# Mutating an antibody Fv against a bacterial DUF5615 domain-containing protein

The starting design was an antibody Fv that sat across two neighbouring surfaces of a bacterial DUF5615 domain-containing protein. Its heavy chain lay against helices, while its light chain reached over to a C-terminal strand. Nothing was measured in a lab: both the structures and the effect of each mutation were computed.

Target: MKIVLDESVSYGLVEILLRDGHQIVAIANSAASGNADEEVFTRACDSESVLITRDYHLTNPRRYPSEKTGGIIFIRHGNLTSEEEILLVTRFLSTQPHTELRGRLVTLCKDSVRIR

Starting Fv: VH: EVKLHQSGAELVNPGASVKISCKAPGYTSTNQLFEWVKQRPGHGLEWIGEILVYLGITNYNEKFKDKATFTADTSSNTAYMQLSSLTSDDSAVYYCAKQPDMYWGQGTTVTVSS VL: DIELTQSPSSMYASLGERVTITCKASQDINGFLNWFQQKPGKSPKTLIYHASVLKDGVPSRFSGSGSGQDYSLIISSLEFEDMGIYYCLQHNSSKFTFGGGTKLELK

Predicted starting complex, target first:
Amino acid sequence: MKIVLDESVSYGLVEILLRDGHQIVAIANSAASGNADEEVFTRACDSESVLITRDYHLTNPRRYPSEKTGGIIFIRHGNLTSEEEILLVTRFLSTQPHTELRGRLVTLCKDSVRIR
Amino acid sequence: EVKLHQSGAELVNPGASVKISCKAPGYTSTNQLFEWVKQRPGHGLEWIGEILVYLGITNYNEKFKDKATFTADTSSNTAYMQLSSLTSDDSAVYYCAKQPDMYWGQGTTVTVSS
Amino acid sequence: DIELTQSPSSMYASLGERVTITCKASQDINGFLNWFQQKPGKSPKTLIYHASVLKDGVPSRFSGSGSGQDYSLIISSLEFEDMGIYYCLQHNSSKFTFGGGTKLELK
């Protein structure tokens, strides 16, 4: 699938996603400037990509409706190690063929997955 | 039908170590995550942990973190589990399974003599 | 830890009977539940993943349903080869947990 990564995610995640056959459309930094969140979201909308981010601002449905993207995966919790983050995302995406992500907001926590 | 191939049965002395291999057939899959599971005779299944082979990233069940050590060989798509300081409680059948569909290996019986 | 409670722990059923096995999670697991069958002396075999998706090669008499905390495995018409132990597994968290198993025997 096509993926837009927020630079806030762990670096090793890029390598794993590429090996699993995903297309990384962009790597962007949603925290870099005042309107960086909008730029990241627009990239995901324009390419119909899944956006993967640790930035909670991108979960605001009024500003960033996930329905306009291939889906938004929000990695919640600032205490995750990079290894824990990579495992969490990899495990969730291993189920992707049987889970419809388009237009959904997924929240990944260490101890749970929530899909809206 | 795709199955994981595990190394053969082990008969070992108390206090020794054993290393079990688990090889996926064929080629690189879309997921390189291997699970390890313990089953004692007449008991249910216990999850030992997992390894992401490509990066060597491990996640252990706390119960087994001092018992099991996971390693991997990415070139052969093979995961390994070493069990250390063996006691009679470690006598079990050990399974590997591979995400996403949870393909199971045939199991490896470890018997710790007493 | 997420606990899984399977019911019943064992049961007897007749050929052709509809069998239902349940798995209750201690919290919402969002459909991240697998079902396995283990026949005597054999390794586990995956039947259902993602609560309801039938694995290729598994007979269509098997089905899964459920959401949130409550999940079921259904065998629409029991056959002789279906005897064994059935386990659920949750994979919604960083630690996987199995149910205690349900032993299915012929009456």

Binder residues carry H: or L: for the heavy or light chain, and unprefixed residues belong to the target. Numbering is sequential along each chain.

In CDR-H2, H:Leu52, H:Tyr54, H:Leu55 and H:Ile57 covered a hydrophobic patch around Ile16, Ile86 and Leu87. H:Glu50 formed a salt bridge with Arg91, which also touched H:Leu33 and L:Phe96. CDR-L1 and CDR-L3 met the stretch from Lys110 to Val113.

## Step 1: H:Thr30 to Ala and H:Leu33 to Ile

Together, these CDR-H1 mutations were predicted to boost binding. H:Thr30 had only grazed Asp20, whereas alanine rested against Arg19. H:Ile33 kept leucine's contact with Arg91 and added Leu87, so its branching may have fitted the helix better.

Elsewhere, H:Tyr54 gained a hydrogen bond to Arg19 and L:Asn92 a backbone hydrogen bond with Val113, while H:Leu52 left Ile16. Neither mutation could be credited alone, and both entered the baseline, the best design so far.

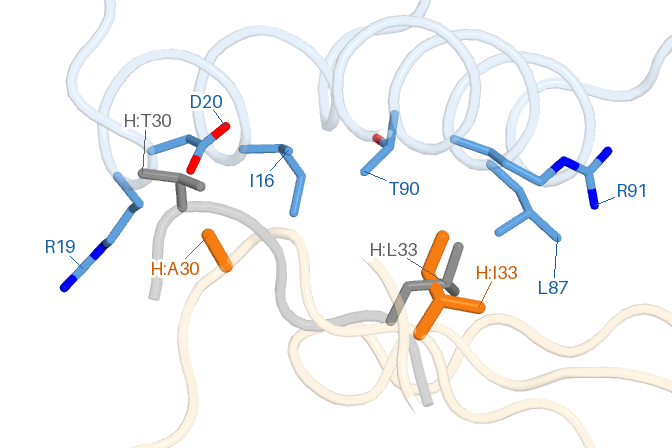
H:Thr30 to Ala and H:Leu33 to Ile near Arg19, Asp20, Leu87 and Arg91, with old side chains gray, new ones orange and target residues blue. Throughout, dashed lines are the polar contacts of just the one model drawn; the text goes by what most predictions agree on, which may be fewer bonds.

## Step 2: H:Ile57 to Trp

Tryptophan was predicted to impair binding severely and was dropped. Isoleucine had nestled against Glu83, Ile86 and Leu87. The mutant could not be placed reliably on the target, so crowding by the large indole ring was only a plausible guess.

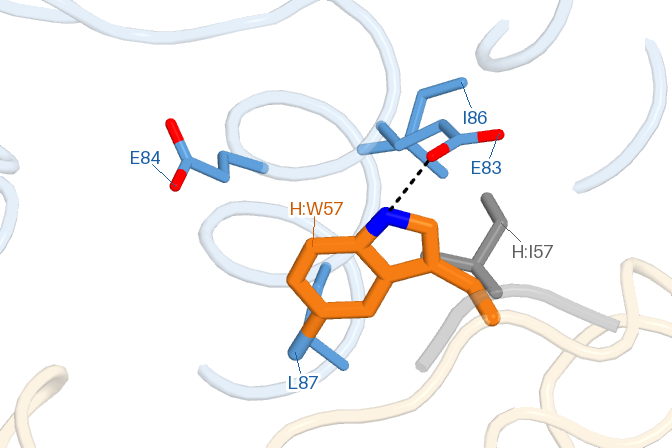
H:Ile57 to Trp beside Glu83, Ile86 and Leu87.

## Step 3: H:Ile33 to Thr

This mutation was predicted to diminish binding, so isoleucine stayed. Threonine lost Arg91 and hardly reached Leu87, and the backbone bond between L:Asn92 and Val113 also disappeared. Threonine is branched like isoleucine but smaller and polar, which suggested that the site needed hydrophobic bulk.

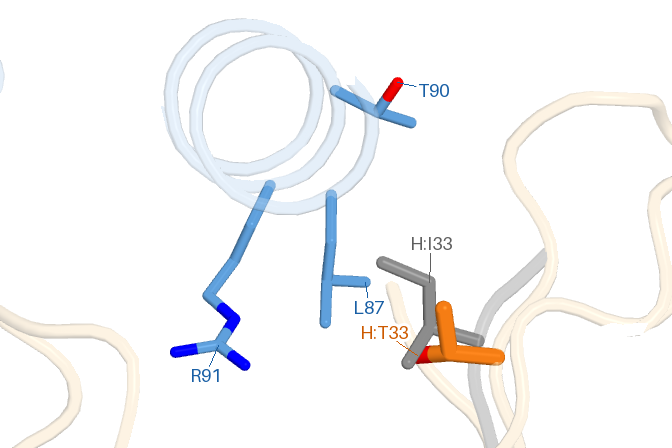
H:Ile33 to Thr with Leu87, Thr90 and Arg91.

## Step 4: H:Asn31 to Ser

Serine was predicted to improve binding and joined the baseline. Asparagine had already hydrogen-bonded to Asp20, but serine did so through both side chain and backbone, and the backbone of H:Ala30 joined in. The shorter residue probably let the loop gather its donors around the carboxylate.

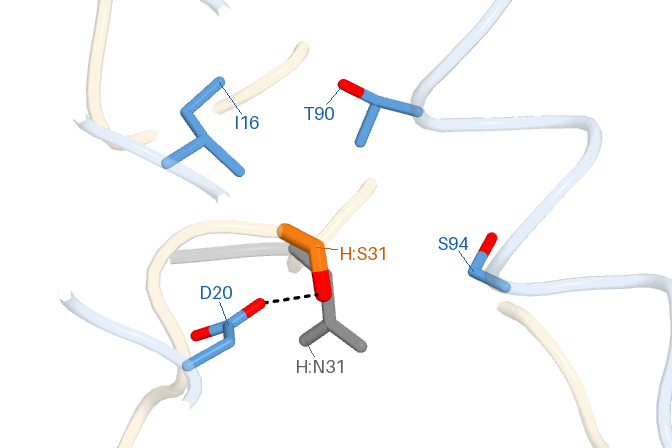
H:Asn31 to Ser among Ile16, Asp20, Thr90 and Ser94.

## Step 5: H:Glu50 to Asn and H:Leu55 to Ala

The pair was predicted to impair binding and was discarded. Neutral asparagine gave up the Arg91 salt bridge and only brushed Leu87 and Arg91. Alanine lost leucine's packing against Gly12, Ile16 and Ile86. Either the missing charge or the uncovered hydrophobic surface could have been responsible.

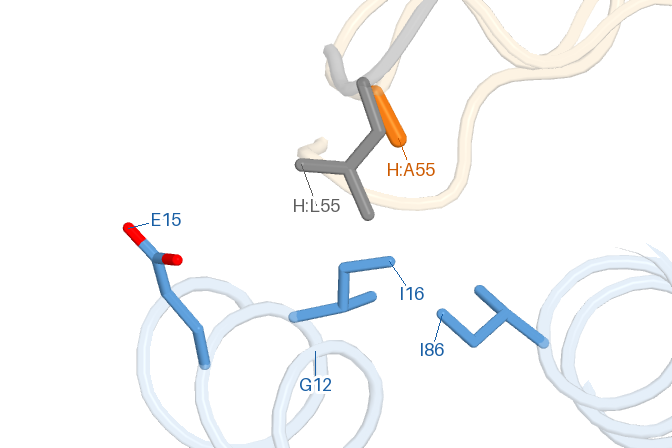
H:Leu55 to Ala near Gly12, Ile16 and Ile86.

## Step 6: L:Phe32 to Pro

Predicted binding was essentially unchanged, and the baseline kept phenylalanine. Its ring had lain against Phe92, Val113 and Ile115, whereas proline just skimmed Thr95 and Gln96. L:Asn30 picked up contacts with Val113 and Ile115, perhaps compensating for the missing ring.

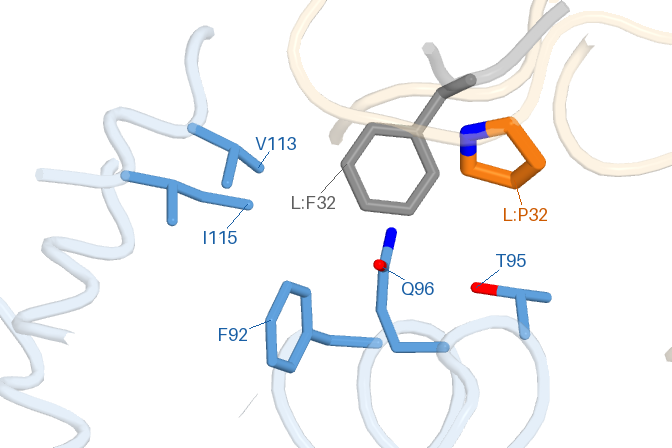
L:Phe32 to Pro with Phe92, Thr95, Gln96, Val113 and Ile115.

## Step 7: L:Asn30 to Glu

This CDR-L1 mutation was predicted to boost binding and was carried forward. Asparagine's hydrogen bond to the Val113 backbone gave way to glutamate packing against Arg114. Opposite charges may have helped, although no salt bridge appeared. Nearby, L:Asn92 gained contact with Ser112, and L:Ser94 with Lys110.

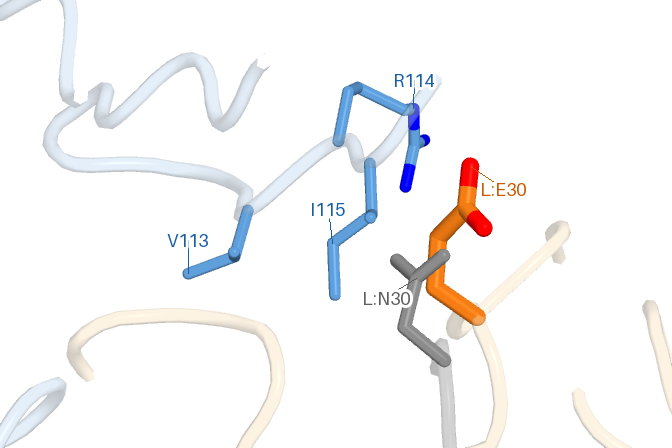
L:Asn30 to Glu alongside Val113, Arg114 and Ile115.

## Step 8: H:Glu50 to Tyr and L:His50 to Leu

These mutations were predicted to diminish binding sharply, and neither was kept. In the baseline, H:Glu50 paired with Arg91, while L:His50 made only glancing contact with Gln96 and Glu100. Losing the salt bridge seemed the likelier cause, but the mutant gave no dependable structure in which to check.

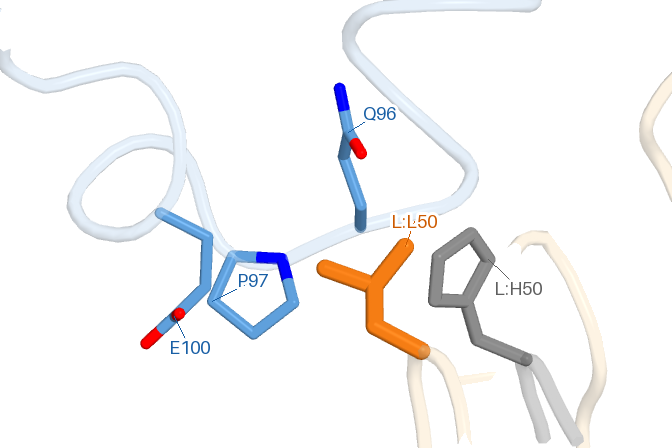
L:His50 to Leu near Gln96, Pro97 and Glu100.

## Step 9: L:Val53 to Tyr and L:His91 to Leu

The combination was predicted to impair binding, leaving the baseline in place. Neither L:Val53 nor its replacement held a steady target contact. L:His91 had sat against Thr95, which leucine scarcely reached, and H:Tyr54 lost its hydrogen bond to Arg19. A polar ring may have suited Thr95 better, but the two mutations were not separated.

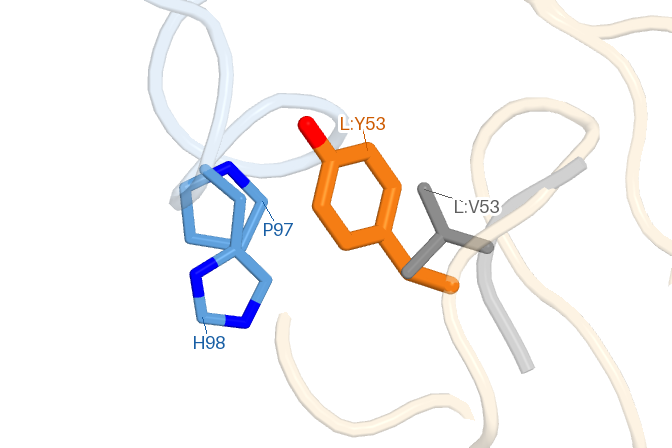
L:Val53 to Tyr with Pro97 and His98.

## Step 10: L:Phe32 to Arg

Arginine left predicted binding about level and was not adopted. It preserved the contacts with Phe92 and Val113, lost Ile115, and added hydrogen bonds to Thr95 and Gln96. Its aliphatic stem apparently stood in for the ring, while the cost of desolvating a charge may have offset the new bonds.

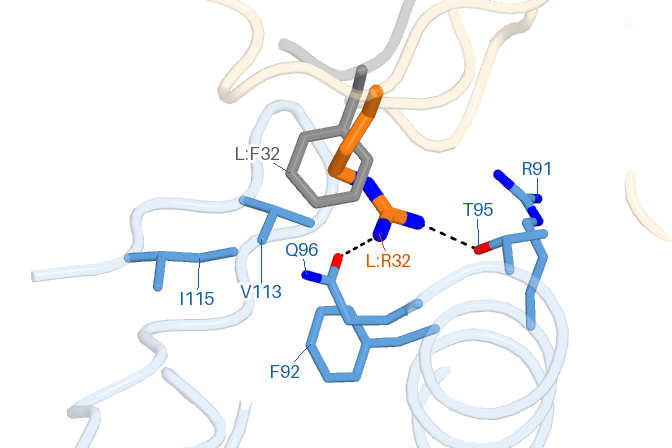
L:Phe32 to Arg among Phe92, Thr95, Gln96 and Val113.

## Step 11: H:Leu55 to Tyr

No appreciable change in binding was predicted, so leucine remained. Tyrosine covered the same Gly12, Ile16 and Ile86 patch and added a hydrogen bond to the Gly12 backbone. Covering the patch seemed to be enough, with little to gain from the hydroxyl.

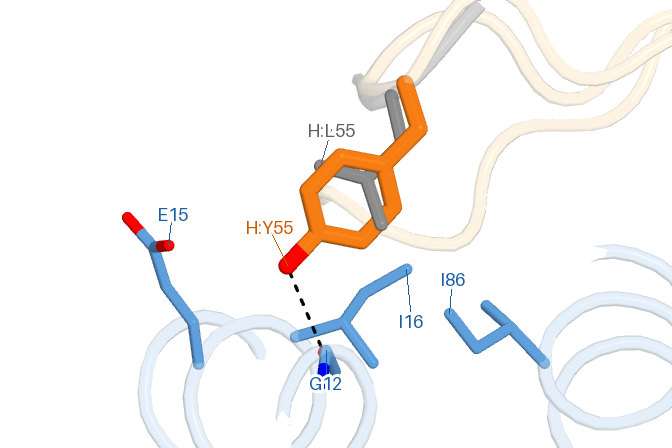
H:Leu55 to Tyr beside Gly12, Ile16 and Ile86.

## Step 12: H:Asp101 to Arg

Reversing this CDR-H3 charge was predicted to make little difference to binding, and aspartate stayed. It had no lasting target contact, and arginine merely grazed His98. The position was probably too peripheral for charge to matter.

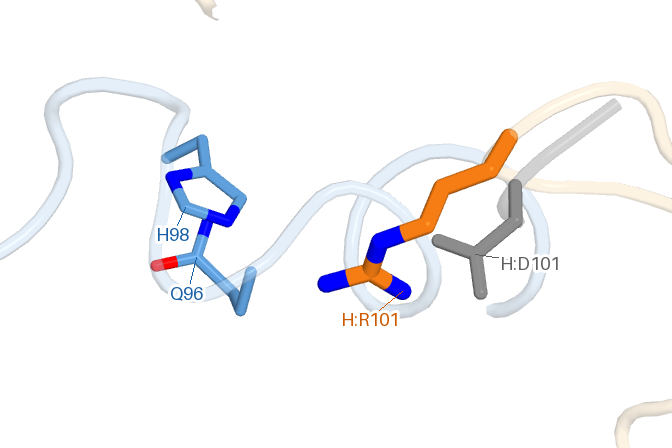
H:Asp101 to Arg with Gln96 and His98.

## Step 13: H:Ile57 to Leu

With leucine, predicted binding held steady, and the baseline was retained. Contacts with Glu83 and Ile86 survived, though both this residue and H:Asn59 lost Leu87. Compared with tryptophan, this suggested that the site tolerated a change of shape at similar size.

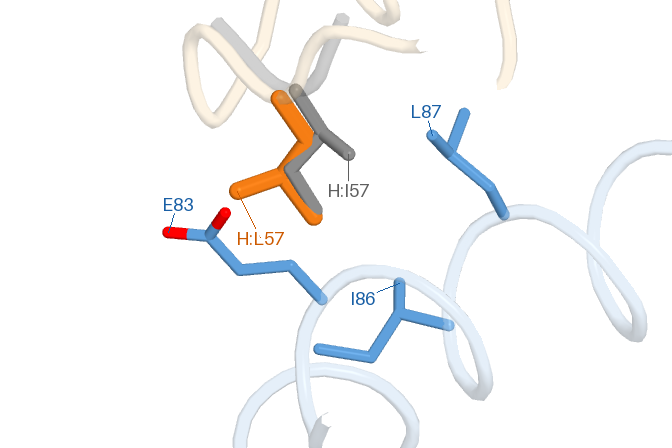
H:Ile57 to Leu near Glu83, Ile86 and Leu87.

## Step 14: H:Ser29 to Asn

This mutation was predicted to be neutral for binding and was left out. Both residues only brushed Asp20, so the longer amide apparently found nothing new to hold.

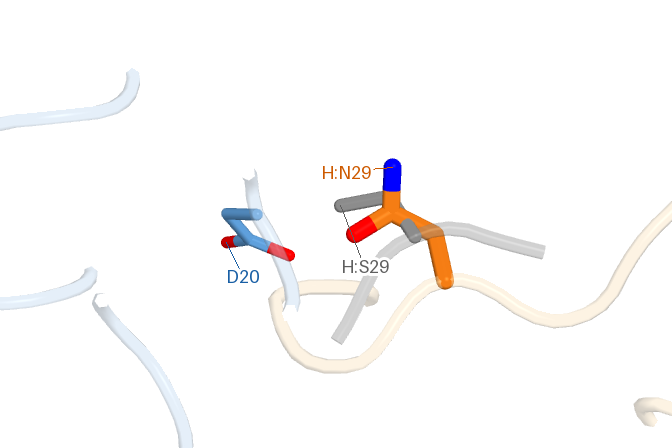
H:Ser29 to Asn with Asp20.

## Step 15: H:Glu50 to Phe and L:Val53 to Met

This pair was predicted to diminish binding greatly and was rejected. Phenylalanine lay against Leu87 and Arg91 but could not form glutamate's salt bridge. H:Glu35 paired with Arg91 instead, without rescuing the design. Methionine hardly touched His98, and L:Ser94 lost its backbone-to-backbone bond with Lys110.

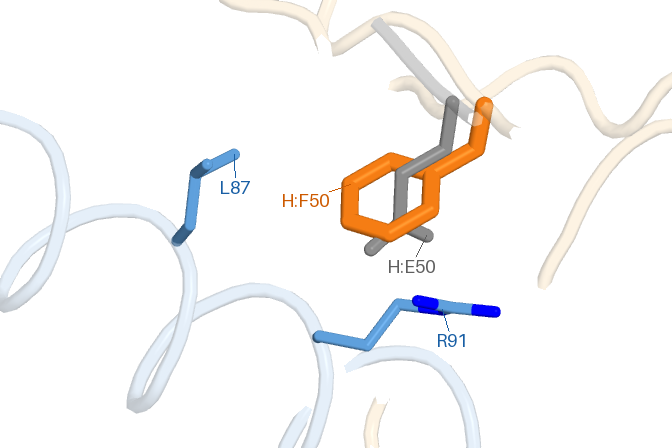
H:Glu50 to Phe beside Leu87 and Arg91.

## Step 16: L:Val53 to Met

On its own, methionine was predicted to leave binding much the same, and it was not kept. Like valine, it made no consistent target contact. That pointed to H:Glu50 to Phe as the damaging mutation in step 15.

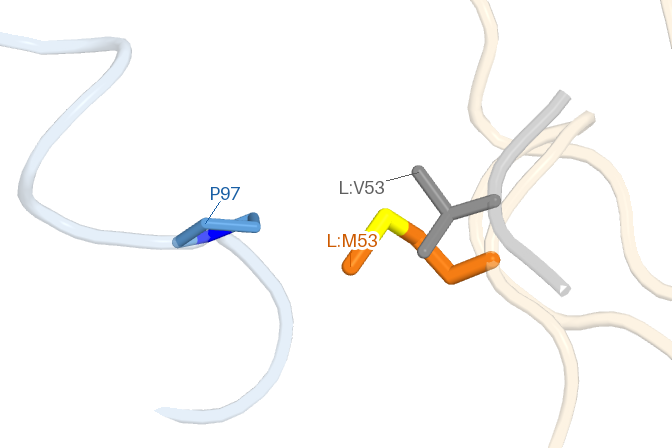
L:Val53 to Met with Pro97.

## The resulting design and what the target wants

The best design was the baseline reached in step 7, carrying H:Thr30 to Ala, H:Asn31 to Ser, H:Leu33 to Ile and L:Asn30 to Glu. Together, these were predicted to improve binding greatly over the start, with a confidently modelled interface.

Final Fv: VH: EVKLHQSGAELVNPGASVKISCKAPGYTSASQIFEWVKQRPGHGLEWIGEILVYLGITNYNEKFKDKATFTADTSSNTAYMQLSSLTSDDSAVYYCAKQPDMYWGQGTTVTVSS VL: DIELTQSPSSMYASLGERVTITCKASQDIEGFLNWFQQKPGKSPKTLIYHASVLKDGVPSRFSGSGSGQDYSLIISSLEFEDMGIYYCLQHNSSKFTFGGGTKLELK

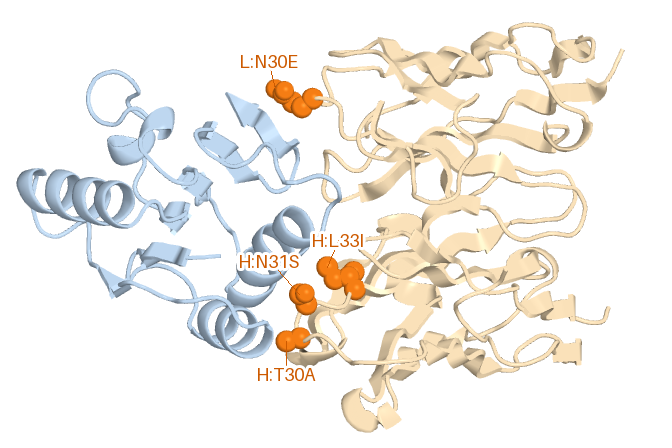
The final complex, with the target pale blue, the binder pale orange and the mutated side chains as orange spheres.

On the helices, the predictions favor H:Glu50 paired with Arg91 and a hydrophobic H:Ile33 spanning Leu87 and Arg91. Beside them, they favor a medium aliphatic side chain at H:57 and leucine or tyrosine at H:55 over Ile16 and Ile86. At the edges, they favor a compact CDR-H1 with H:Ser31 donating hydrogen bonds to Asp20, and an acidic L:Glu30 next to Arg114, while CDR-L3 bonds to the backbone of Lys110 and Val113.

The single substitutions tried at H:29, H:101, L:32 and L:53 made little predicted difference, and extra hydrogen bonds did not guarantee a gain. The predictions argue against replacing H:Glu50 with a neutral residue, especially an aromatic one, and against tryptophan at H:57 or a small polar residue at H:33. Alanine at H:55 and leucine at L:91 also deserve caution, though each was tried only in a pair.